# Varying an antibody Fv against a SET domain-containing protein

The target is a SET domain-containing protein from Brevibacillus.

Target sequence: MLRIEYIEGKGRGVIAAKNIKQGTIIERSPVIVIPQNEIPYIFNTVLINYSFSWGSNETAIALGCGSLYNHSYHPNATYYTRIDDMCIVFQALENIQAGQEITIDYGWHPNAFVWE

Starting Fv, numbered sequentially along each chain: VH: DVQLQESGPSLVKPSQTLSLTCSVTGDLVSSNSWSWIRKFPGNRLEYMGYVLPKANIYYNPSLKSRISITRDTSKNQYYLDLNSVTTEDTATYYCANLGLDYWGQGTLVTVSA VL: DIVLTQSPATLSVTPGNSVSLSCRASQSVDLPVHWYQQKSHESPRLLIKYSSTRESGIPSRFSGSGSGTDFTLSINSVETEDFGMYFCQQPLYYTMTFGGGTKLEIK

A model of the two together, with the target as the first chain:
Amino acid sequence: MLRIEYIEGKGRGVIAAKNIKQGTIIERSPVIVIPQNEIPYIFNTVLINYSFSWGSNETAIALGCGSLYNHSYHPNATYYTRIDDMCIVFQALENIQAGQEITIDYGWHPNAFVWE
Amino acid sequence: DVQLQESGPSLVKPSQTLSLTCSVTGDLVSSNSWSWIRKFPGNRLEYMGYVLPKANIYYNPSLKSRISITRDTSKNQYYLDLNSVTTEDTATYYCANLGLDYWGQGTLVTVSA
Amino acid sequence: DIVLTQSPATLSVTPGNSVSLSCRASQSVDLPVHWYQQKSHESPRLLIKYSSTRESGIPSRFSGSGSGTDFTLSINSVETEDFGMYFCQQPLYYTMTFGGGTKLEIK
């Protein structure tokens, strides 16, 4: 279904192993939640670069392939959190052919404020 | 081997927007966390803000109404915009990674009429 | 907000002597401070993480200690290349503050 490959110039990425139709749930990635008071301990580690925002003041590491999808401004997938289910869901925005990289928009926002 | 280099104007007039570019080689802007720091005359350092790949952005509360940090992954660059500058914003501006173990060379920006 | 107070502001030393630089936090910090060196016309260089962990390539004459509110950078047998500014920094993502610095200069 999914495979992890090295992609030149991008490091590891997630590749579709089969054709994926638009709207398909690609993956429901369980998360390890890092409580607010523990974030400082991962802040200067590689883990911070794989983390997602979680709730109002936490961060999460997605399991499976969830923390390994690369960024694109023209992504073929999207993601959203399910707080009650403790997962991040990845969903196809368009048809994805076998062999194509699955990408998401990491969502940097000008003027966003977090962590007060 | 990660290298960062600041570029932008050395002189900005009061009330204008200060805009700086950090060019990154040896690593991906989209996959890492990045910071802006400035050093005022008199050697005081101020952490301005940072961006994480998939998590939210932090802005220093003293700047949060005026600052934005953005990126362009196609150019492997990230940016600082500081609005409504005054002479008190005169400083040497540095880009750096989040851990502050890689720094740019710094660029002096003077705000004066 | 956490204020880091470094003392002394200026420290004059003859090469070969040992010195200690102080960093005091206004309240106990969750993580110990980092220490940076900045020489004239250079960018800051990370010396010590988490109060006492020396970065790769940093000479063993640099060491750090302390916890809670009181932190110390020690330079044993100062060399001429050690002169410059020294900053402590708290690495907490929600406060991200630097001390005011100590200038180490030749006596």
């Amino acid at each position: 279904m999914l495979r992890i490959e090295y992609i030149e110039g991008k490091g590891r990425g997630v590749i579709a192993a089969k054709n994926i139709k638009q709207g398909t749930i690609i993956e429901r990635s369980p998360v390890i939640v890092i409580p607010q008071n523990e974030i400082p301990y991962i802040f200067n580690t590689v883990l911070i670069n794989y983390s997602f925002s979680w709730g109002s003041n936490e961060t999460a590491i997605a399991l499976g392939c969830g923390s390994l999808y690369n960024h694109s401004y023209h992504p073929n997938a999207t993601y959203y959190t399910r707080i009650d289910d403790m997962c991040i869901v990845f969903q196809a925005l368009e048809n994805i052919q076998a062999g194509q990289e699955i990408t998401i928009d990491y969502g940097w926002h000008p003027n966003a404020f977090v962590w007060e | 081997d990660v290298q960062l280099q600041e570029s932008g104007p050395s002189l900005v007039k009061p009330s204008q927007t200060l805009s700086l570019t950090c060019s990154v080689t040896g690593d991906l802007v989209s996959s890492n966390s990045w910071s802006w720091i400035r050093k005022f005359p008199g050697n005081r350092l101020e952490y301005m803000g940072y961006v994480l790949p998939k998590a939210n952005i932090y802005y220093n509360p003293s700047l949060k109404s005026r600052i934005s940090i953005t990126r362009d992954t196609s150019k492997n660059q990230y940016y600082l915009d500081l609005n409504s500058v005054t002479t008190e914003d005169t400083a040497t501006y540095y880009c750096a990674n989040l851990g502050l173990d890689y720094w740019g060379q710094g660029t002096l920006v003077t705000v004066s009429a | 907000d956490i204020v880091l107070t470094q003392s002394p502001a200026t420290l004059s030393v003859t090469p070969g002597n040992s010195v200690s630089l102080s960093c005091r936090a206004s309240q106990s910090v969750d993580l110990p401070v980092h220490w940076y060196q900045q020489k004239s016309h250079e960018s800051p260089r990370l010396l010590i993480k988490y109060s006492s962990t020396r970065e790769s390539g940093i000479p063993s004459r640099f060491s750090g200690s302390g916890s809670g509110t009181d932190f110390t950078l020690s330079i044993n047998s100062v060399e001429t290349e050690d002169f410059g500014m020294y900053f402590c920094q708290q690495p907490l993502y929600y406060t991200m503050t630097f001390g005011g610095g100590t200038k180490l200069e030749i006596k």

All structures and effects described here come from computational prediction, not from measurement.

## The loops facing F43, I48 and N49

The first variant, H:N32D + H:S33D + H:Y59H, is predicted to bind far worse than the parent sequence, here the starting design. (H: and L: mark the heavy and light chains; unprefixed residues belong to the target.) In the parent, H:N32 and H:S33 both hydrogen-bond to N49, while H:Y59 makes no lasting contact. The variant cannot be placed reliably on the target, so its contacts are unknown. Adjacent aspartates may suit N49 poorly, since their charges are costly to bury and their side chains donate no hydrogen bonds.

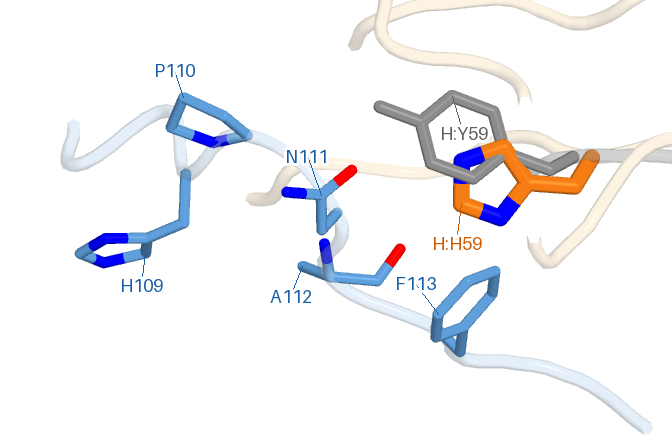
H:Y59H, overlaid on the parent's pose near target residues H109 to F113, with the old side chain gray, the new one orange and the target's residues blue. Dashes in these pictures mark polar contacts in a single prediction; only those that persist from model to model count as bonds in the text.

H:L52H + L:Y93I brings a large predicted loss. In the parent, H:L52 rests against I48, and L:Y93 spans I39, P40, F43 and W115. No dependable pose emerges for the variant. A polar histidine and a shorter, branched isoleucine may fit these hydrophobic surfaces less well, but either could be responsible.

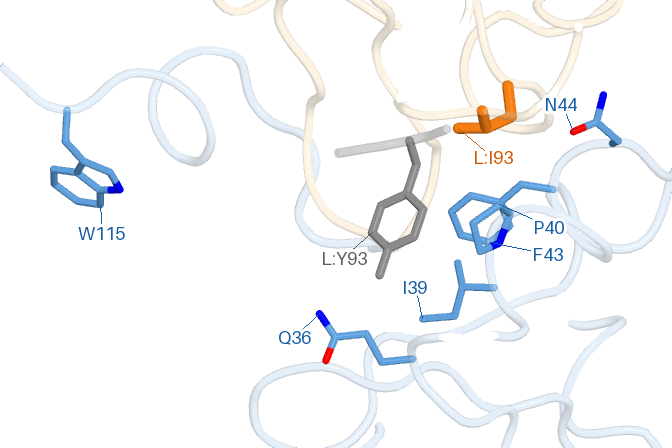
L:Y93I beside target residues I39, P40, F43 and W115.

H:K54D + H:L98W + L:P91I is strongly disfavored by the calculation. The parent's H:K54 lies along S51, F52 and Y106, H:L98 covers F43 and I48, and L:P91 grazes F43 and N44. Again the binding mode is uncertain. Aspartate reverses lysine's charge and lacks its long aliphatic stem, while the other mutations add bulk that may crowd F43.

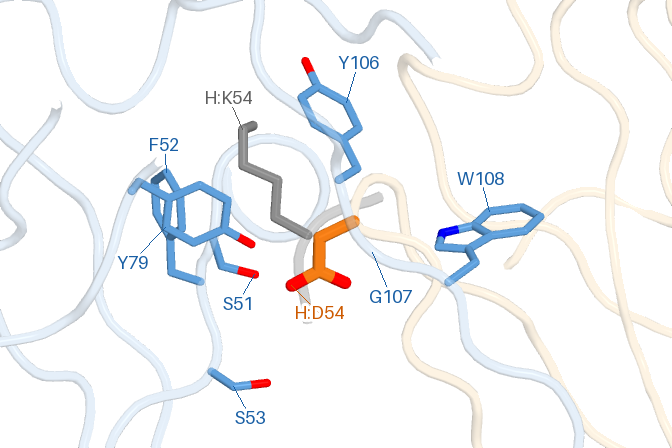
H:K54D, superimposed on the parent's pose, near target residues S51, F52 and Y106.

H:Y50L + H:P53I + L:Y50F is predicted to diminish binding sharply. In the parent, H:Y50 meets F43, and L:Y50 brushes N44. H:P53 sits against N49 and Y106, with a backbone hydrogen bond to W108. Without a trustworthy pose, one can only suspect that losing the aromatic ring beside F43, or the proline that constrains CDR-H2, upsets the fit.

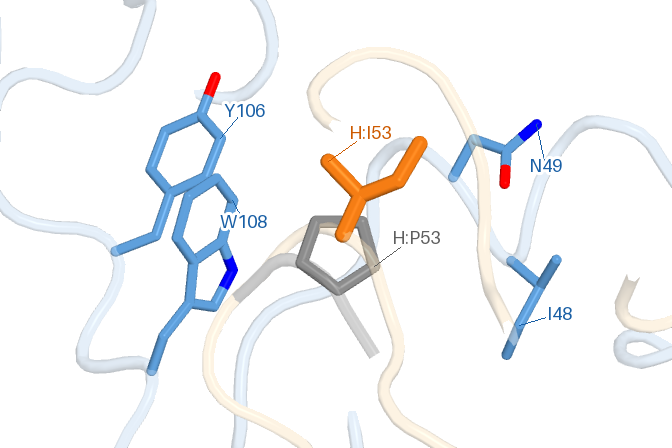
H:P53I among target residues I48, N49, Y106 and W108.

H:Y50W + H:P53E is also expected to hurt badly. It alters the same heavy-chain positions and likewise yields no reliable complex. Tryptophan may be too large beside F43, and glutamate would put a charge near the rings of Y106 and W108. Both mutations arrive together, so neither explanation is established.

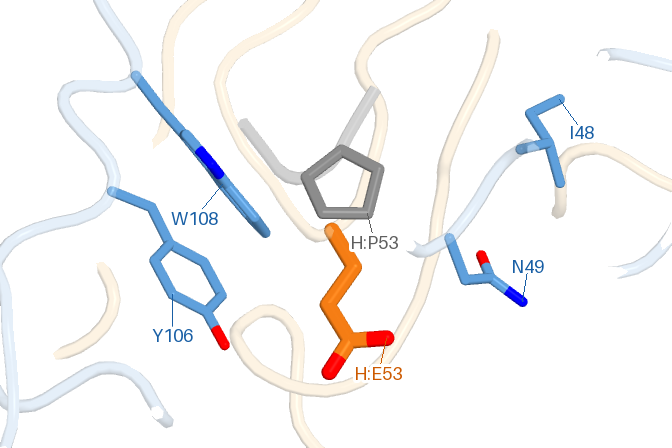
H:P53E with target residues I48, N49, Y106 and W108.

H:P53V + H:L98W + L:Y93M is predicted to bind worse. H:V53 keeps the proline's partners, and L:M93 keeps the tyrosine's. H:W98 stays on F43 but trades I48 for N44 and T45. Elsewhere, L:D30 reaches Y41 and L:Y94 reaches W115, while H:S33 loses its backbone hydrogen bond to N49. The new contacts may not repay what is lost at I48 and N49. The parent remains the starting design.

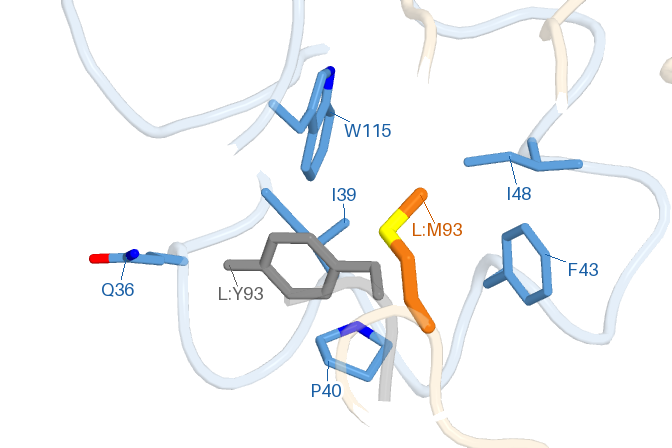
L:Y93M alongside target residues I39, P40, F43 and W115.

## CDR-L1 at Y41, and CDR-H1 and CDR-H2

H:S30A + L:P32L + L:L92M is predicted to boost binding. L:P32 has no steady partner, whereas its replacement leucine lies against Y41. L:D30 gains a hydrogen bond to Y41, and L:L31 gives up its packing there. L:M92 touches P40 more lightly than the leucine does, and position H:30 stays marginal. A better arrangement of CDR-L1 around the Y41 ring is a plausible cause, though no mutation is isolated. All three carry forward into the new parent sequence.

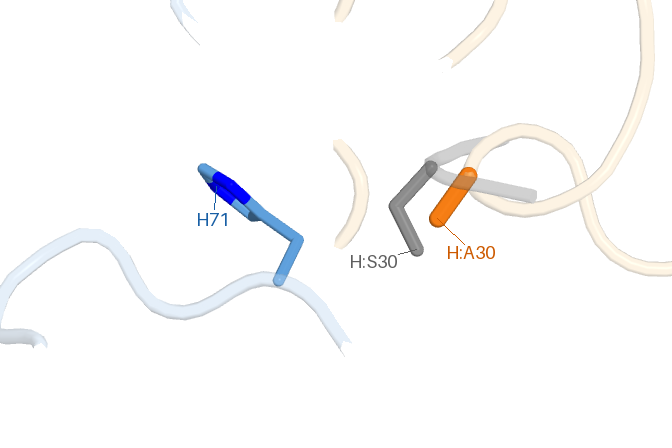
H:S30A near target residue H71.

H:N56G, on its own, is favored by the calculation. The asparagine hydrogen-bonds to S53 and lies against S53 and W115, while glycine only skims F113 and W115. Its neighbor H:A55, however, now settles onto S51 and F52 and makes a backbone hydrogen bond to W115. Glycine's small size and backbone freedom probably let CDR-H2 seat more closely, so giving up a hydrogen bond can pay when the loop fits better as a whole. H:G56 joins the parent.

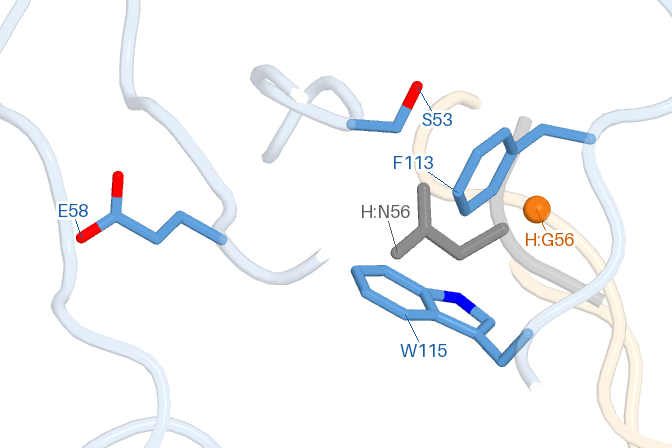
H:N56G near target residues S53, F113 and W115.

H:L28S + H:S31G + L:L31I leaves predicted binding about unchanged. Serine at H:28 retains only a faint touch on G9, where leucine covers G9 and K10. Position H:31 stays barely in reach of N49, and L:31 loses its slight contact with Y41. Meanwhile H:Y59 gains V114 and L:L32 loses P40. These contacts may matter little, or their changes may cancel. The parent is kept.

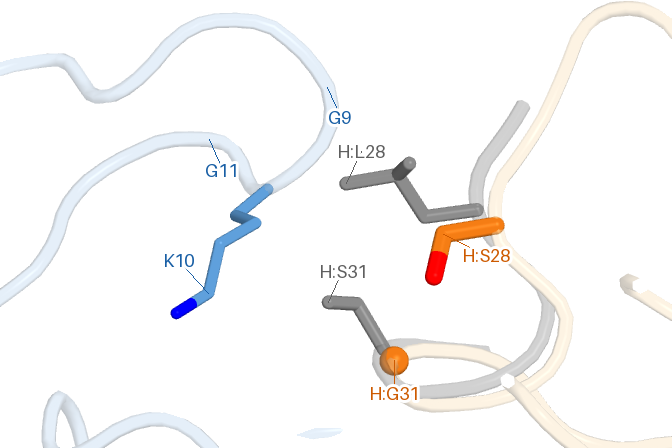
H:L28S and H:S31G, with target residues G9, K10 and G11.

## CDR-H3 and the light chain at P40, Y41 and N44

H:G99A + L:P91A gives a predicted gain. With its added methyl group, H:A99 presses against N44, which glycine merely approaches. Position L:91 stays at the fringe of P40, and L:H34 loses its hydrogen bond to N44. Filling a small gap at N44 could explain the gain, although removing the proline may also relax CDR-L3. Both alanines are carried forward.

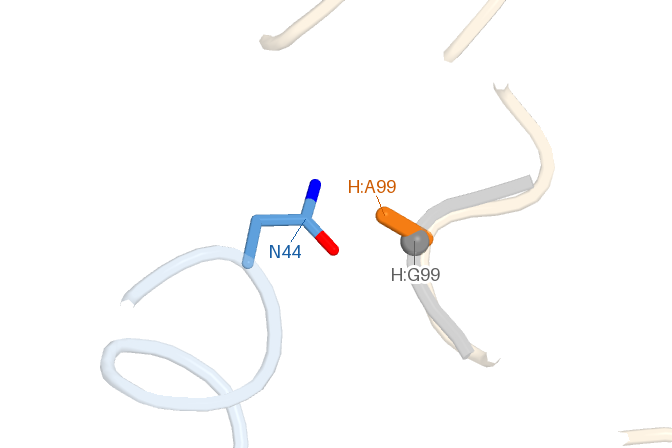
H:G99A next to target residue N44.

L:L32Y + L:M92G is predicted to bind much worse. In the parent, L:L32 contacts P40 and Y41, and L:M92 now lies against Y41 too. The tyrosine keeps Y41 but exchanges P40 for N44, while glycine leaves only a glancing contact with P40. The hydrogen bond from L:D30 to Y41 disappears, as does the contact of H:T73 with W108, though H:A55 gains a backbone hydrogen bond to S53. The pair appears to dismantle the close fit around Y41.

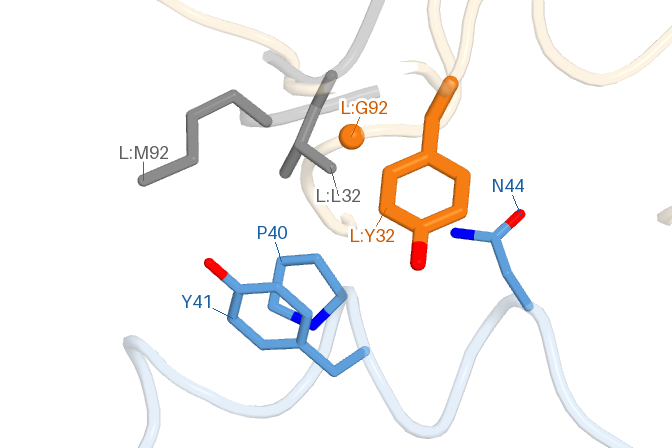
L:L32Y and L:M92G with target residues P40, Y41 and N44.

L:M92S alone is expected to hurt. Serine loses methionine's contact with Y41 and only just reaches P40. A new hydrogen bond from H:K54 to the N49 backbone does not rescue the variant. This single mutation suggests that L:92 needs a side chain long and nonpolar enough to cover part of this surface, which would also fit the result with glycine. Methionine stays.

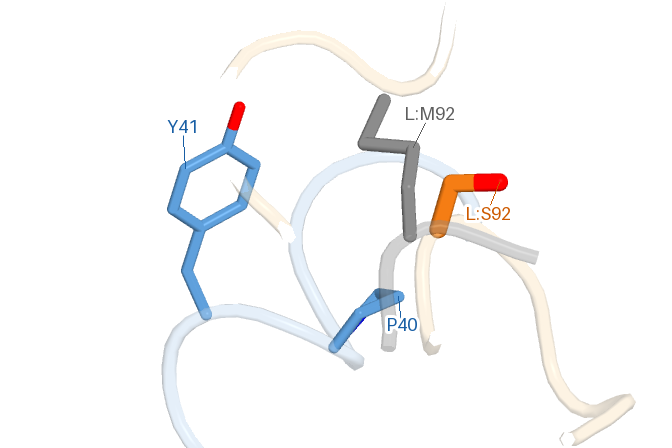
L:M92S beside target residues P40 and Y41.

## Around W115, Y41 and G9

H:L28H + H:I57Q + L:Y94E is disfavored by the calculation. Histidine at H:28 keeps G9 but loses K10, and glutamine at H:57 makes only light contacts, adding W115 to A112 and F113. The clearest change is at L:94, where the parent's tyrosine rests on W115 and glutamate finds no stable partner. Hydrogen bonds appear from the H:A55 backbone to S53 and from L:H34 to N44, but perhaps cannot replace that aromatic contact.

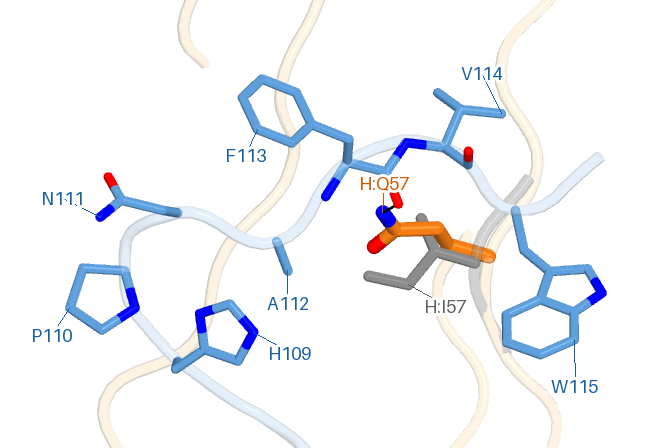
H:I57Q along target residues H109 to W115.

H:Y59F + L:L32Y + L:M96L is predicted to diminish binding greatly. L:Y32 contacts P40 and Y41 just as leucine does, and H:F59 loses only a slight touch on V114. Leucine at L:96 fails to hold methionine's contact with F43, and the backbone hydrogen bond between H:K54 and S53 is lost. Those losses may contribute. Both variants containing L:Y32 fare badly, but neither tests it alone.

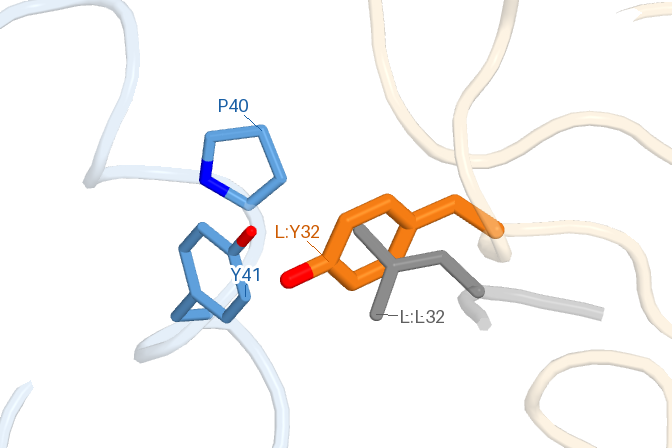
L:L32Y against target residues P40 and Y41.

H:A30R + H:S31R + L:Y50H comes with a large predicted loss. H:R30 hydrogen-bonds to the G9 backbone and lies against K10 and W108, and H:R31 bonds to the R12 backbone, where the smaller residues hardly engage the target. L:H50 replaces packing against N44 with a hydrogen bond, L:H34 also bonds to N44, and L:Y94 gains I39. However, H:L28 loses G9, and H:K54 loses its backbone bond to S53. With so many additions, the contacts alone do not explain the loss. The arginines may pay for their polar contacts through desolvation and repulsion from K10 and R12.

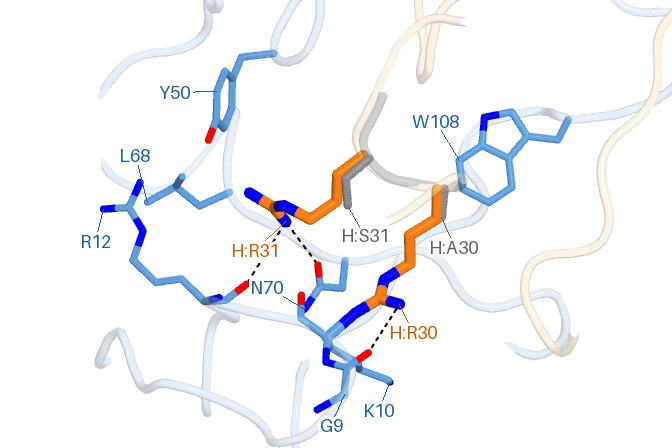
H:A30R and H:S31R near target residues G9, K10, R12 and W108.

## The whole interface

The best design carries H:S30A + H:N56G + H:G99A + L:P32L + L:P91A + L:L92M. It is predicted to bind far better than the starting Fv, and its modelled interface is confident.

Final sequence: VH: DVQLQESGPSLVKPSQTLSLTCSVTGDLVASNSWSWIRKFPGNRLEYMGYVLPKAGIYYNPSLKSRISITRDTSKNQYYLDLNSVTTEDTATYYCANLALDYWGQGTLVTVSA VL: DIVLTQSPATLSVTPGNSVSLSCRASQSVDLLVHWYQQKSHESPRLLIKYSSTRESGIPSRFSGSGSGTDFTLSINSVETEDFGMYFCQQAMYYTMTFGGGTKLEIK

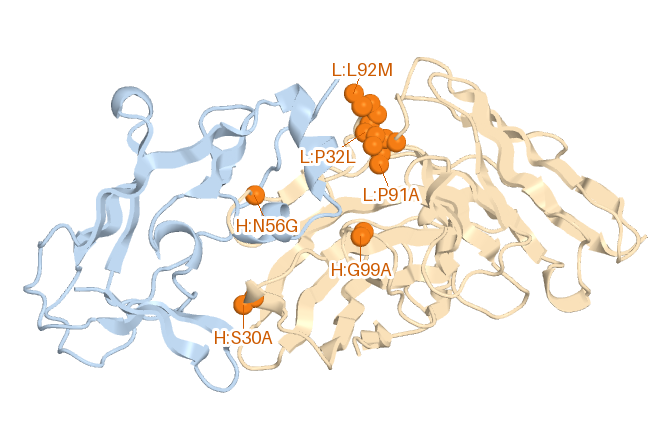
The whole final complex, with the target pale blue, the binder pale orange and the side chains that differ from the start as orange spheres.

The predictions favor keeping hydrophobic cover over F43 and I48, supplied by H:Y50, H:L52, H:L98 and L:M96, and neutral hydrogen-bonding partners for N49 at H:N32 and H:S33. They also favor retaining H:P53 and H:K54 against Y106, and the aromatic L:Y93 and L:Y94, the latter on W115. Framework residues H:R71 and H:T73 add contact with W108. Most of these positions change only in combination or not at all, so their individual weights are uncertain.

The clearest predicted preferences are glycine at H:56, which appears to let CDR-H2 lie closely along S51 to S53, and a long nonpolar side chain at L:92 beside Y41. Leucine at L:32, a hydrogen bond from L:D30 to Y41, and a small alanine at H:99 against N44 accompany the other gains.

The calculations discourage combinations that put acidic residues near N49, Y106 or W115, arginines near K10 and R12, or larger rings at H:50, H:98 or L:32. On this target, they favor close nonpolar fit and well-seated loops over simply adding hydrogen bonds.